The target is the bacterial urease accessory protein UreE.

Target sequence: MLEFTENLGHREDLQPTEQVTLTYEQRGKCRQRLRLDSGQEAGLFLQRGQVLQEGDVLRAGETLAVVRNAAEPVVTAVAPNWETLARACYHLGNRHAPLQLGHKWLRFTPDHVLEELAESLGLRLRREEAAFVPEGGAYGGRHSHA

Starting binder sequence, the first parent sequence: GDDDDDDEDDEEEDEDLERMASFIHILRALLAQLKKEADPEDKKELKKVIKMMIKRFMQNEGKKNPNAGGVLKEIAEIMKALDDAQ

Predicted structure:
């Protein structure tokens, strides 16, 4: 069984022969079983505190796998201006929900309470399947020590 | 020690710290959006909004928690980054 013990980061000079597609929750787990997109079983054993990102190259001996973000159920809430978006971020952030921020929109995992709150603040909601890359990753994190 | 009663005395302070951390996290996310923003008018608006949020936070939380020194350092870093995000 392949065991991925290294995350090489973004390496445009490499040509991975394998690919693994991971949800937000999976990208935050440094130890887990993986199924590569080819169907091959593998293990992940990385140093603690890592959050995998789209385009990271994982290494298992001679085998390289590139990480891709899975599409997953999300709600995208669109604001008419930055002031409305910022108010929404404040109120939704107080509920400790992981939030992804874009250009006058925010995104979160479907939740009826959050959806009602976002609508009440003037945002337009769209349920879709998309990559979910919330700010600060799985642990609400800031950048760790260098 | 016998004073280690983690579930009772620390919860209110922990909730305050979590709320402050959540607020700092939001500010840093908005700052990241500001750095990506190419439209000068949107950049002005977002910068203004971030400053307003900081001012309101300082008025409210500065009164409530005298031990907010770590948060004040985070705010100062964000304000400096806001000035640098021309």
């Amino acid at each position: 069984m392949l065991e991925f013990t290294e995350n090489l980061g973004h390496r445009e000079d490499l040509q991975p022969t394998e690919q693994v597609t991971l949800t937000y929750e999976q990208r935050g787990k440094c130890r887990q079983r993986l199924r590569l997109d080819s169907g091959q079983e593998a293990g992940l054993f990385l140093q603690r505190g890592q959050v995998l990102q789209e385009g990271d190259v994982l290494r298992a001996g001679e085998t390289l796998a590139v990480v891709r973000n899975a599409a997953e159920p999300v709600v995208t809430a669109v604001a008419p201006n930055w002031e409305t978006l910022a108010r929404a971020c404040y109120h939704l952030g107080n509920r400790h929900a992981p939030l992804q921020l874009g250009h006058k929109w925010l995104r979160f995992t479907p939740d009826h309470v959050l959806e009602e709150l976002a609508e009440s603040l003037g945002l337009r909601l769209r349920r879709e399947e998309a990559a979910f890359v919330p700010e600060g990753g799985a642990y609400g994190g800031r950048h760790s020590h260098a | 020690g016998d004073d280690d009663d983690d579930d009772e005395d620390d919860e209110e302070e922990d909730e305050d710290l979590e709320r402050m951390a959540s607020f700092i996290h939001i500010l840093r996310a908005l700052l990241a959006q500001l750095k990506k923003e190419a439209d000068p008018e949107d950049k002005k608006e977002l910068k203004k909004v971030i400053k307003m949020m900081i001012k309101r936070f300082m008025q409210n939380e500065g009164k409530k928690n005298p031990n907010a020194g770590g948060v004040l350092k985070e705010i100062a870093e964000i304000m400096k980054a806001l000035d640098d995000a021309q």

Everything said here about binding, good or bad, comes from computed structure predictions and not from measurements.

## Trial 1: D42F

With D42F made, the binder was predicted to grip the target far more loosely than the parent sequence did. Asp42 sits on the binder's second helix. In the parent it packed against the target's Trp82, hydrogen-bonded to His103 and formed a salt bridge with Lys104. With Phe42 in its place, the model could not settle on a reliable placement for the residue. A likely reason is charge: phenylalanine cannot pair with a lysine. The parent sequence was kept.

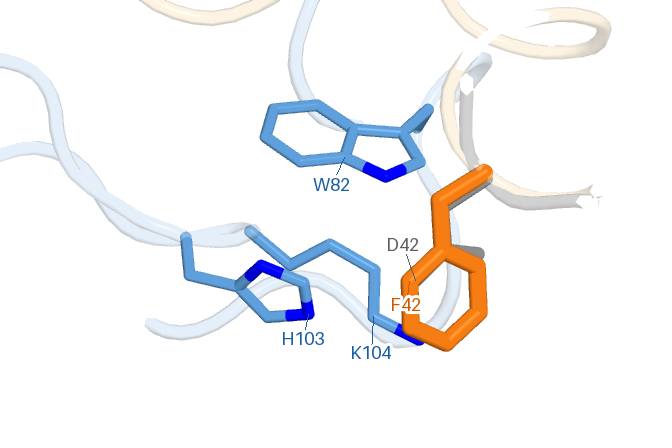
D42F, with the old side chain in gray, the new one in orange and the target's Trp82, His103 and Lys104 in blue. Here and below, any dashes link polar atoms that lie close in one sampled model; a bond that most other predictions lack is treated as absent in the text.

## Trial 2: S22H

Binding-wise, the S22H variant was predicted to be essentially unchanged. Ser22 lies on the binder's first helix, where its side chain hydrogen-bonded to the backbone of the target's Gly93. His22 made the same hydrogen bond and also rested against Gly93. Both side chains are polar, which probably explains why one could stand in for the other. The added contact brought no predicted gain, and the parent sequence stayed as it was.

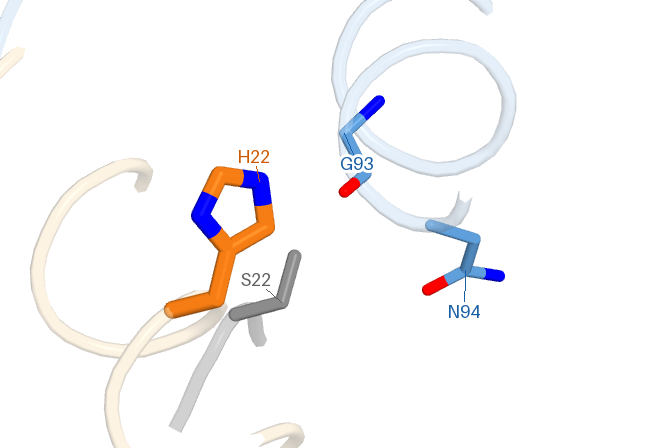
S22H, shown with the target's Gly93 and Asn94.

## Trial 3: D42L

Carrying D42L, the binder was predicted to bind the target far less readily. This trial returned to Asp42 and its contacts with the target's Trp82, His103 and Lys104, this time with an aliphatic side chain in place of an aromatic one. Leu42, like Phe42 before it, had no dependable modelled position. Leucine is also uncharged, so the loss of the partner for Lys104 is again the plausible cause. Asp42 was retained.

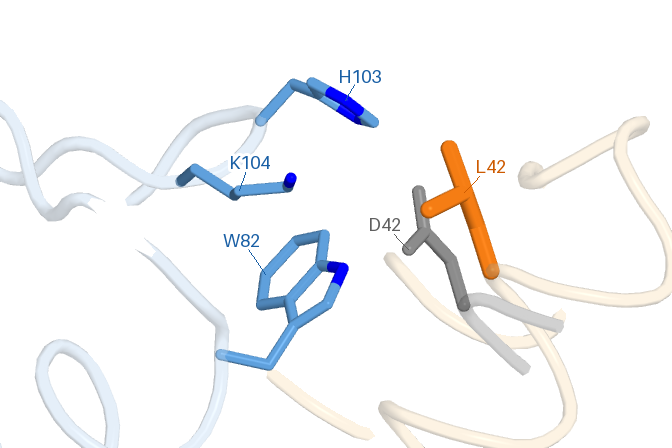
D42L, shown with the target's Trp82, His103 and Lys104.

## Trial 4: E45D

For E45D, the predicted binding verdict was unfavorable. Glu45, on the second helix, used its side chain to hydrogen-bond to the backbone of the target's Trp82 and Glu83, and it also packed against Trp82. Asp45 kept only a marginal contact with Trp82, and the hydrogen bonds were gone. The negative charge was the same in both, so the shorter reach of aspartate is the likely problem. The parent sequence kept Glu45.

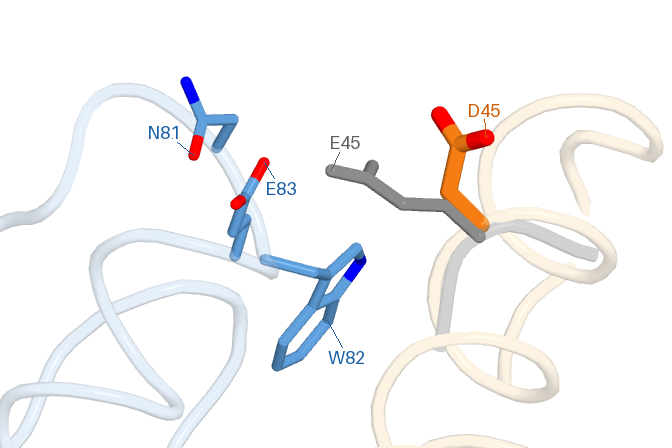
E45D, shown with the target's Asn81, Trp82 and Glu83.

## Trial 5: E41A

The status of E41A was predicted affinity retained, at about the level of the parent sequence. Glu41, at the start of the second helix, had no lasting contact with the target, and neither did Ala41. The modelled pose did shift, and the binder's Asn60 picked up a hydrogen bond to the target's Tyr90, but this came with no clear predicted benefit. Removing a charge that touched nothing probably cost little. The mutation was not carried forward.

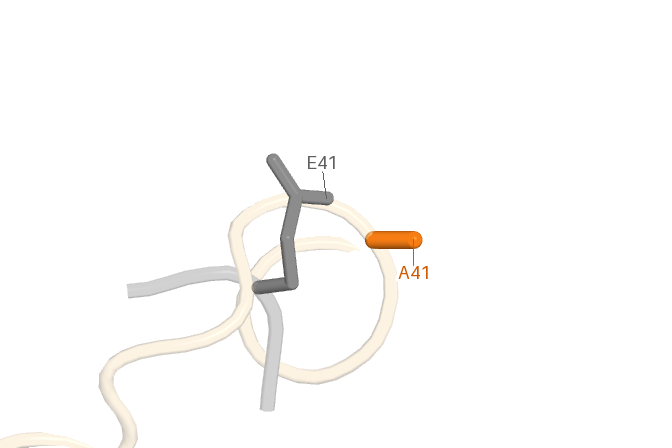
E41A, a position with no target residue close enough to be drawn.

## Trial 6: E37H

The sequence containing E37H was predicted to bind the target with about the same tightness. Glu37 sits in the loop between the first two helices and hydrogen-bonded to the target's His103. His37 kept that hydrogen bond and packed against His103 as well. Histidine is polar enough to preserve the interaction, which may be why the exchange was tolerated. Glu37 remained in the parent sequence.

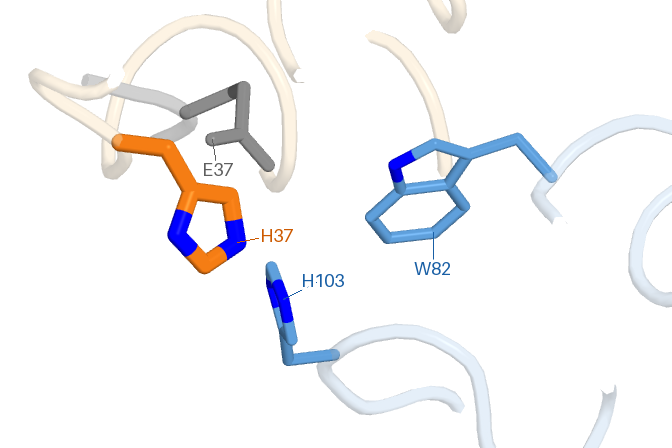
E37H, shown with the target's Trp82 and His103.

## Trial 7: E74D

Once E74D was made, the binder was predicted to grip the target about as tightly as the parent sequence did. Glu74 is on the third helix and had no steady contact with the target, and the same was true of Asp74. The mutation kept the negative charge and shortened the side chain slightly, at a place where the interface does not seem to depend on it. The parent sequence did not change.

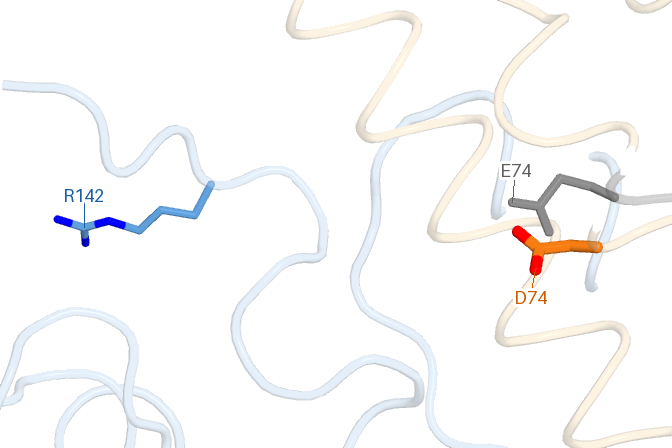
E74D, shown with the target's Arg142.

## Trial 8: H25F

Binding-wise, the H25F variant was predicted to be much the same as the parent. His25, on the first helix, packed against the target's Glu135. Phe25 packed against the neighboring Gly136 instead. One modest packing contact replaced another, so this edge of the interface appears not to require a polar ring. His25 was kept.

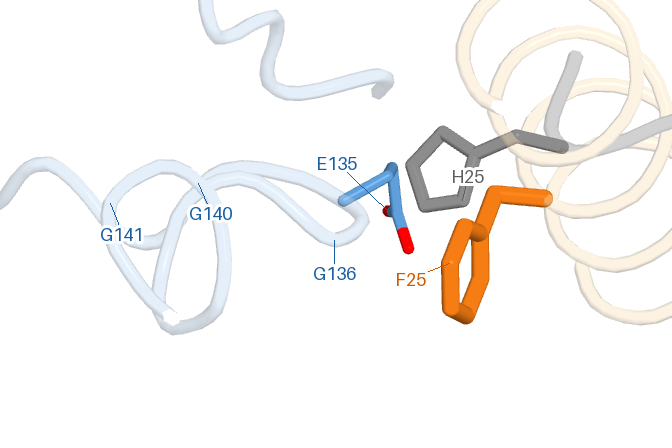
H25F, shown with the target's Glu135, Gly136, Gly140 and Gly141.

## Trial 9: F23M

Carrying F23M, the binder was predicted to bind the target more readily. Residue 23 lies on the first helix, facing the target's Tyr90. Phe23 packed against that tyrosine, and so did Met23, so the contacts alone do not explain the gain. Methionine is more flexible than phenylalanine and may have settled against Tyr90 more easily, though that is only an inference. F23M was carried forward, and the parent sequence now had Met23.

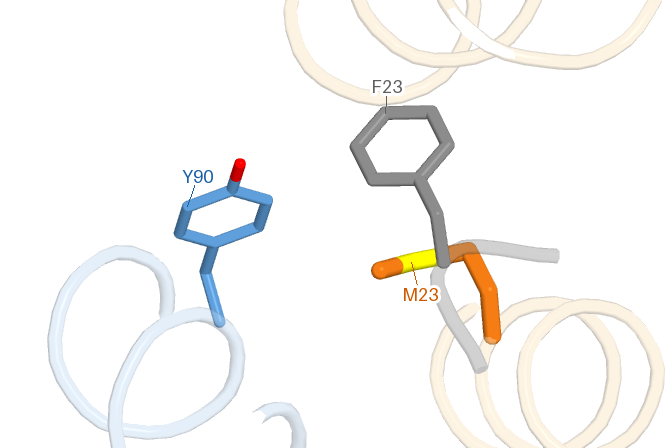
F23M, shown with the target's Tyr90.

## Trial 10: D7L and D42F

For D7L and D42F together, the predicted verdict was strongly unfavorable. Asp7 belongs to the acidic, flexible stretch at the binder's start and had no steady contact with the target. Asp42, in the new parent, packed against the target's Trp82 and held its salt bridge with Lys104. Neither Leu7 nor Phe42 could be placed with confidence. Loss of the charge at 42 is a reasonable suspect, but this pair alone cannot show what D7L contributed. The parent with Met23 stood.

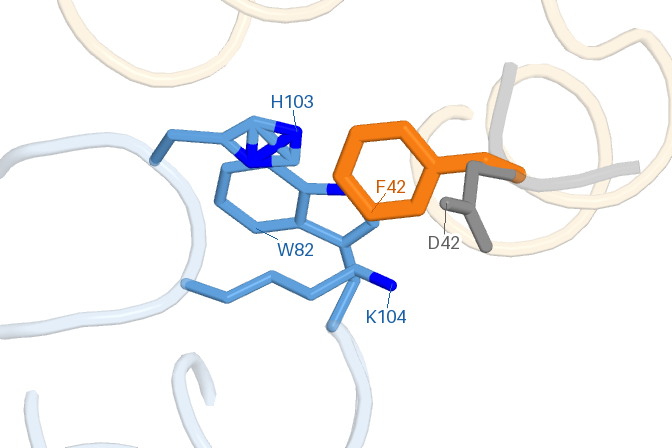
D42F from the double variant, laid onto the earlier design's pose, with the target's Trp82, His103 and Lys104.

## Trial 11: A29F and L46A

The status of the A29F and L46A pair was predicted affinity greatly diminished versus the parent sequence. Ala29, on the first helix, had packed against the target's Leu101 and Glu135; Phe29 packed against Leu101 and Gly102. On the second helix, Ala46 still touched Trp82, as Leu46 had. The pose shifted, however: Leu30 left Leu101 for Leu85 and Ala86, while Gln33 gave up Gly102 and hydrogen-bonded to His103. The bulk of Phe29 may have forced the helix to move, but the two mutations were not separated. Neither was kept.

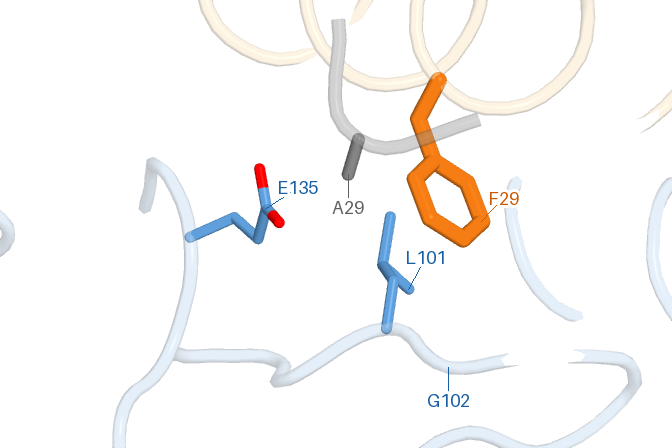
A29F, shown with the target's Leu101, Gly102 and Glu135.

## Trial 12: D42F

The sequence containing D42F, now as a single mutation in the Met23 parent, was predicted to bind the target far more loosely. Asp42's packing on the target's Trp82 and its salt bridge with Lys104 were again replaced by a phenylalanine with no trustworthy position. D42F was therefore enough by itself to bring a large predicted loss, without any help from D7L. The missing charge remains the simplest explanation. Asp42 stayed.

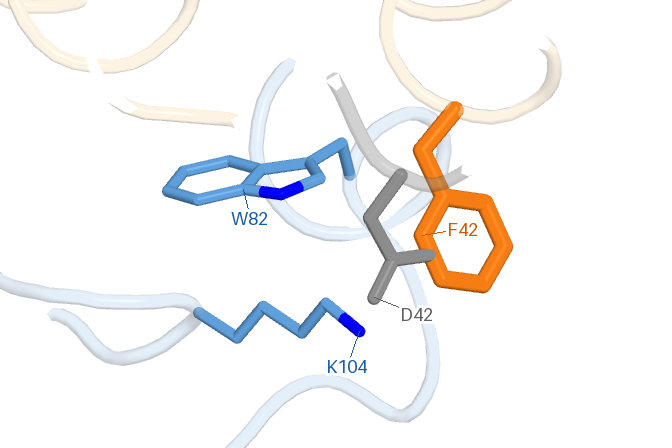
D42F in the Met23 parent, shown with the target's Trp82 and Lys104.

## Trial 13: A29G

Once A29G was made, the binder was predicted to grip the target more tightly than the parent sequence did. Ala29 had packed against the target's Leu101 and Glu135, whereas Gly29 scarcely reached either. A gain alongside fewer contacts is not something the contact list explains. One possibility is that the smaller residue relieved crowding where the first helix meets the target. A29G was carried forward, giving a parent with Met23 and Gly29.

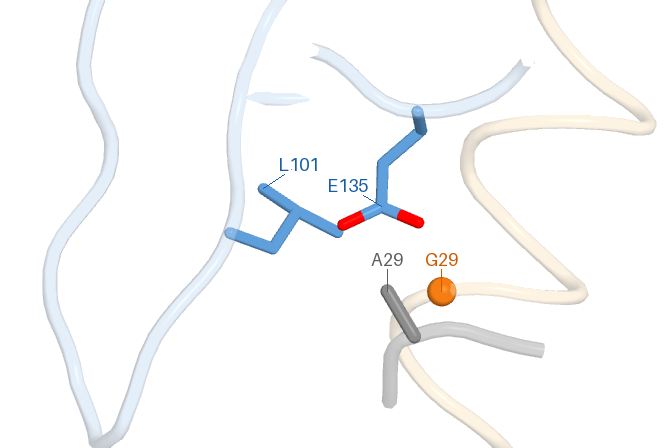
A29G, shown with the target's Leu101 and Glu135.

## Trial 14: D42F

Binding-wise, the D42F variant of the Met23 and Gly29 parent was predicted to be severely impaired. Asp42 still packed on the target's Trp82 and paired with Lys104 in this parent, and Phe42 once more had no settled place in the model. The changes on the first helix had not made position 42 any more tolerant of an uncharged side chain. The parent sequence was unchanged.

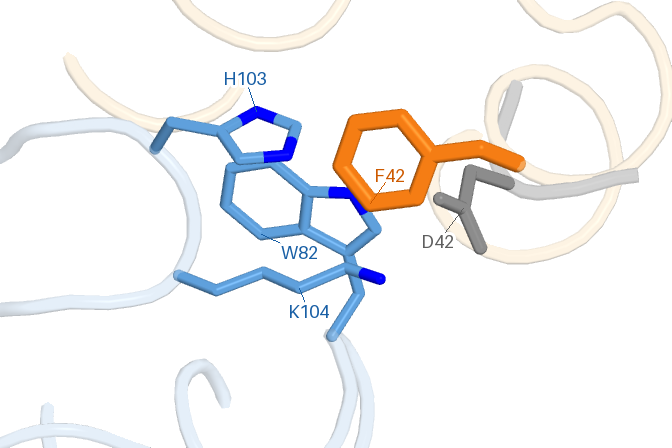
D42F laid onto the earlier design's pose, with the target's Trp82, His103 and Lys104.

## Trial 15: M23F and V49I

Carrying M23F and V49I, the binder was predicted to bind the target less readily. Met23 had packed against the target's Tyr90 and Gly93; Phe23 kept only Tyr90. On the second helix, Val49 had packed on Glu83 and Ala86, while Ile49 packed on Trp82 and Glu83. Elsewhere, Glu37 lost its hydrogen bond to Trp82, and Glu45 lost both its packing on Trp82 and its hydrogen bond to that residue's backbone. Those polar losses could account for the decline, but the share of each mutation is unknown. Met23 and Val49 were kept.

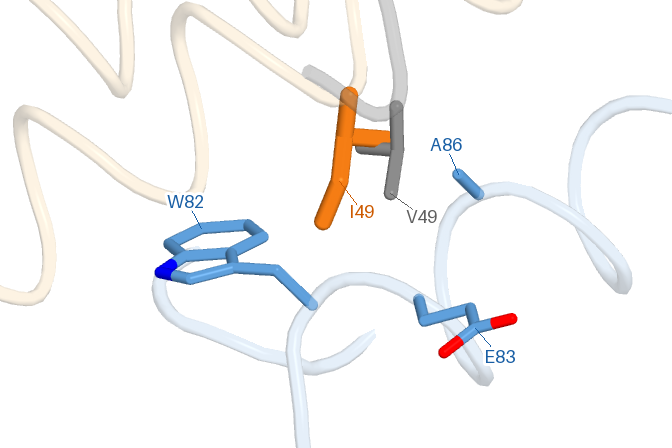
V49I, shown with the target's Trp82, Glu83 and Ala86.

## Trial 16: I26V and L30I

For I26V and L30I together, the predicted verdict was heavily unfavorable. Both residues are on the first helix. Ile26 had packed against the target's Cys89 and Leu99, and the smaller Val26 reached only Cys89. Leu30 had packed on Leu101, and Ile30 moved to Ala86. Glu37 also lost its hydrogen bond to Trp82, and Glu45 lost the one to the backbone of Glu83. The altered size and shape of these greasy side chains probably disturbed the packing, though the pair cannot be divided. The parent sequence stood.

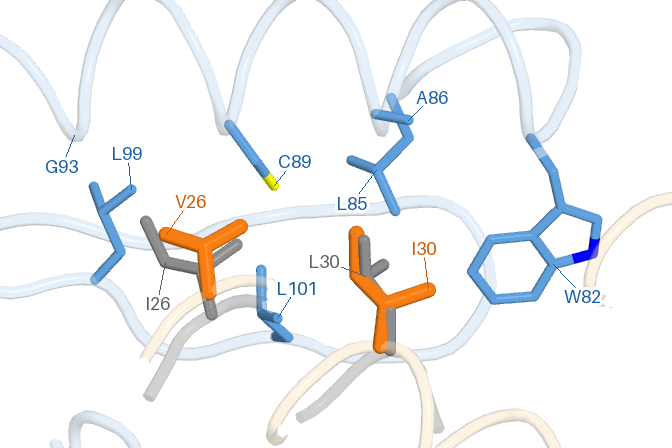
I26V and L30I, shown with the target's Trp82, Leu85, Ala86, Cys89, Gly93, Leu99 and Leu101.

## Trial 17: Q33H

The status of Q33H was predicted affinity diminished versus the parent sequence. Gln33, near the end of the first helix, packed against the target's Trp82 and Gly102. His33 kept both contacts, added packing on Leu101 and hydrogen-bonded to that residue's backbone. On paper the interface looked richer, so the contacts do not explain the decline. Gln33 was retained.

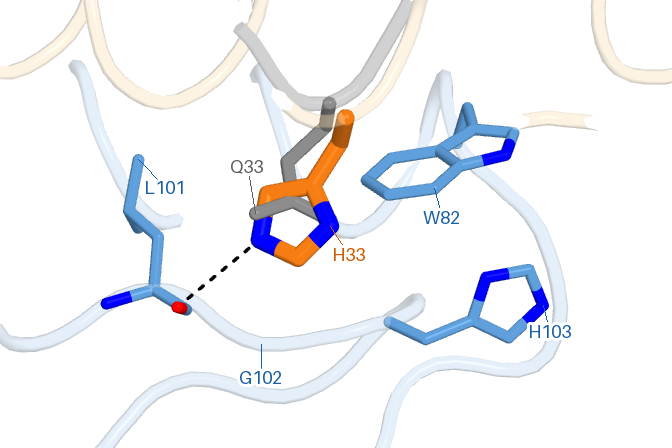
Q33H, shown with the target's Trp82, Leu101, Gly102 and His103.

## Trial 18: A32R and M53F

The sequence containing A32R and M53F was predicted to bind the target more tightly. Ala32, on the first helix, had no steady contact, whereas Arg32 formed a salt bridge with the target's Glu135. On the second helix, Met53 had packed on Ala86 and Tyr90, and Phe53 packed on Cys89 and Tyr90. The binder's Arg19 also gained packing on His96. Opposite charges at 32 and an aromatic ring beside Tyr90 both suit their surroundings, but the trial does not show which mattered more. Both mutations were carried forward.

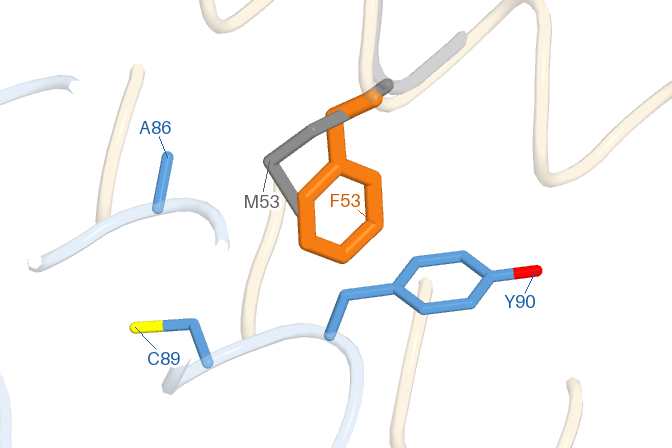
M53F, shown with the target's Ala86, Cys89 and Tyr90.

## The final design

The best design overall was the one from this last trial, carrying F23M, A29G, A32R and M53F. It was predicted to bind far better than the starting sequence, through an interface modelled with confidence.

Final binder sequence: GDDDDDDEDDEEEDEDLERMASMIHILRGLLRQLKKEADPEDKKELKKVIKMFIKRFMQNEGKKNPNAGGVLKEIAEIMKALDDAQ

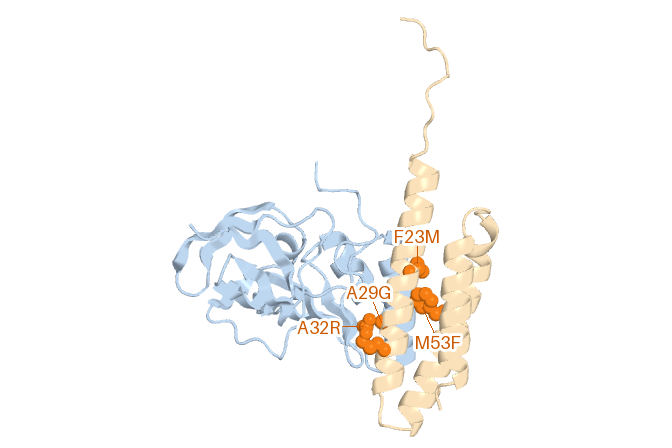
The whole final complex, with the target in pale blue, the binder in pale orange and the side chains that differ from the start as orange spheres.

## What UreE wants from a binder

The predictions favor a two-helix grip around the target's Trp82 and Tyr90. The firmest lesson concerns position 42, which wants a negative charge near Lys104: phenylalanine failed there in every parent tried, and leucine failed in the first. Position 45 favors glutamate, since aspartate appeared too short to hold the backbone of Trp82 and Glu83.

On the first helix, position 23 favors methionine over phenylalanine against Tyr90, and position 29 favors glycine over alanine. Bulk at 29 looks risky, although phenylalanine was tried there only alongside L46A. Ile26 and Leu30 are best left as they are, with the caution that they were changed only together. Gln33 was preferred to histidine for reasons the contacts do not reveal. Arginine at 32, facing Glu135, and phenylalanine at 53, near Cys89 and Tyr90, are favored as a pair.

Other positions were forgiving. Serine or histidine served at 22, histidine or phenylalanine at 25, and glutamate or histidine at 37, while the changes at 41 and 74, away from the interface, made little difference. What the predictions advise against is removing the charge at 42, shortening the side chain at 45, and judging a mutation by its added contacts alone.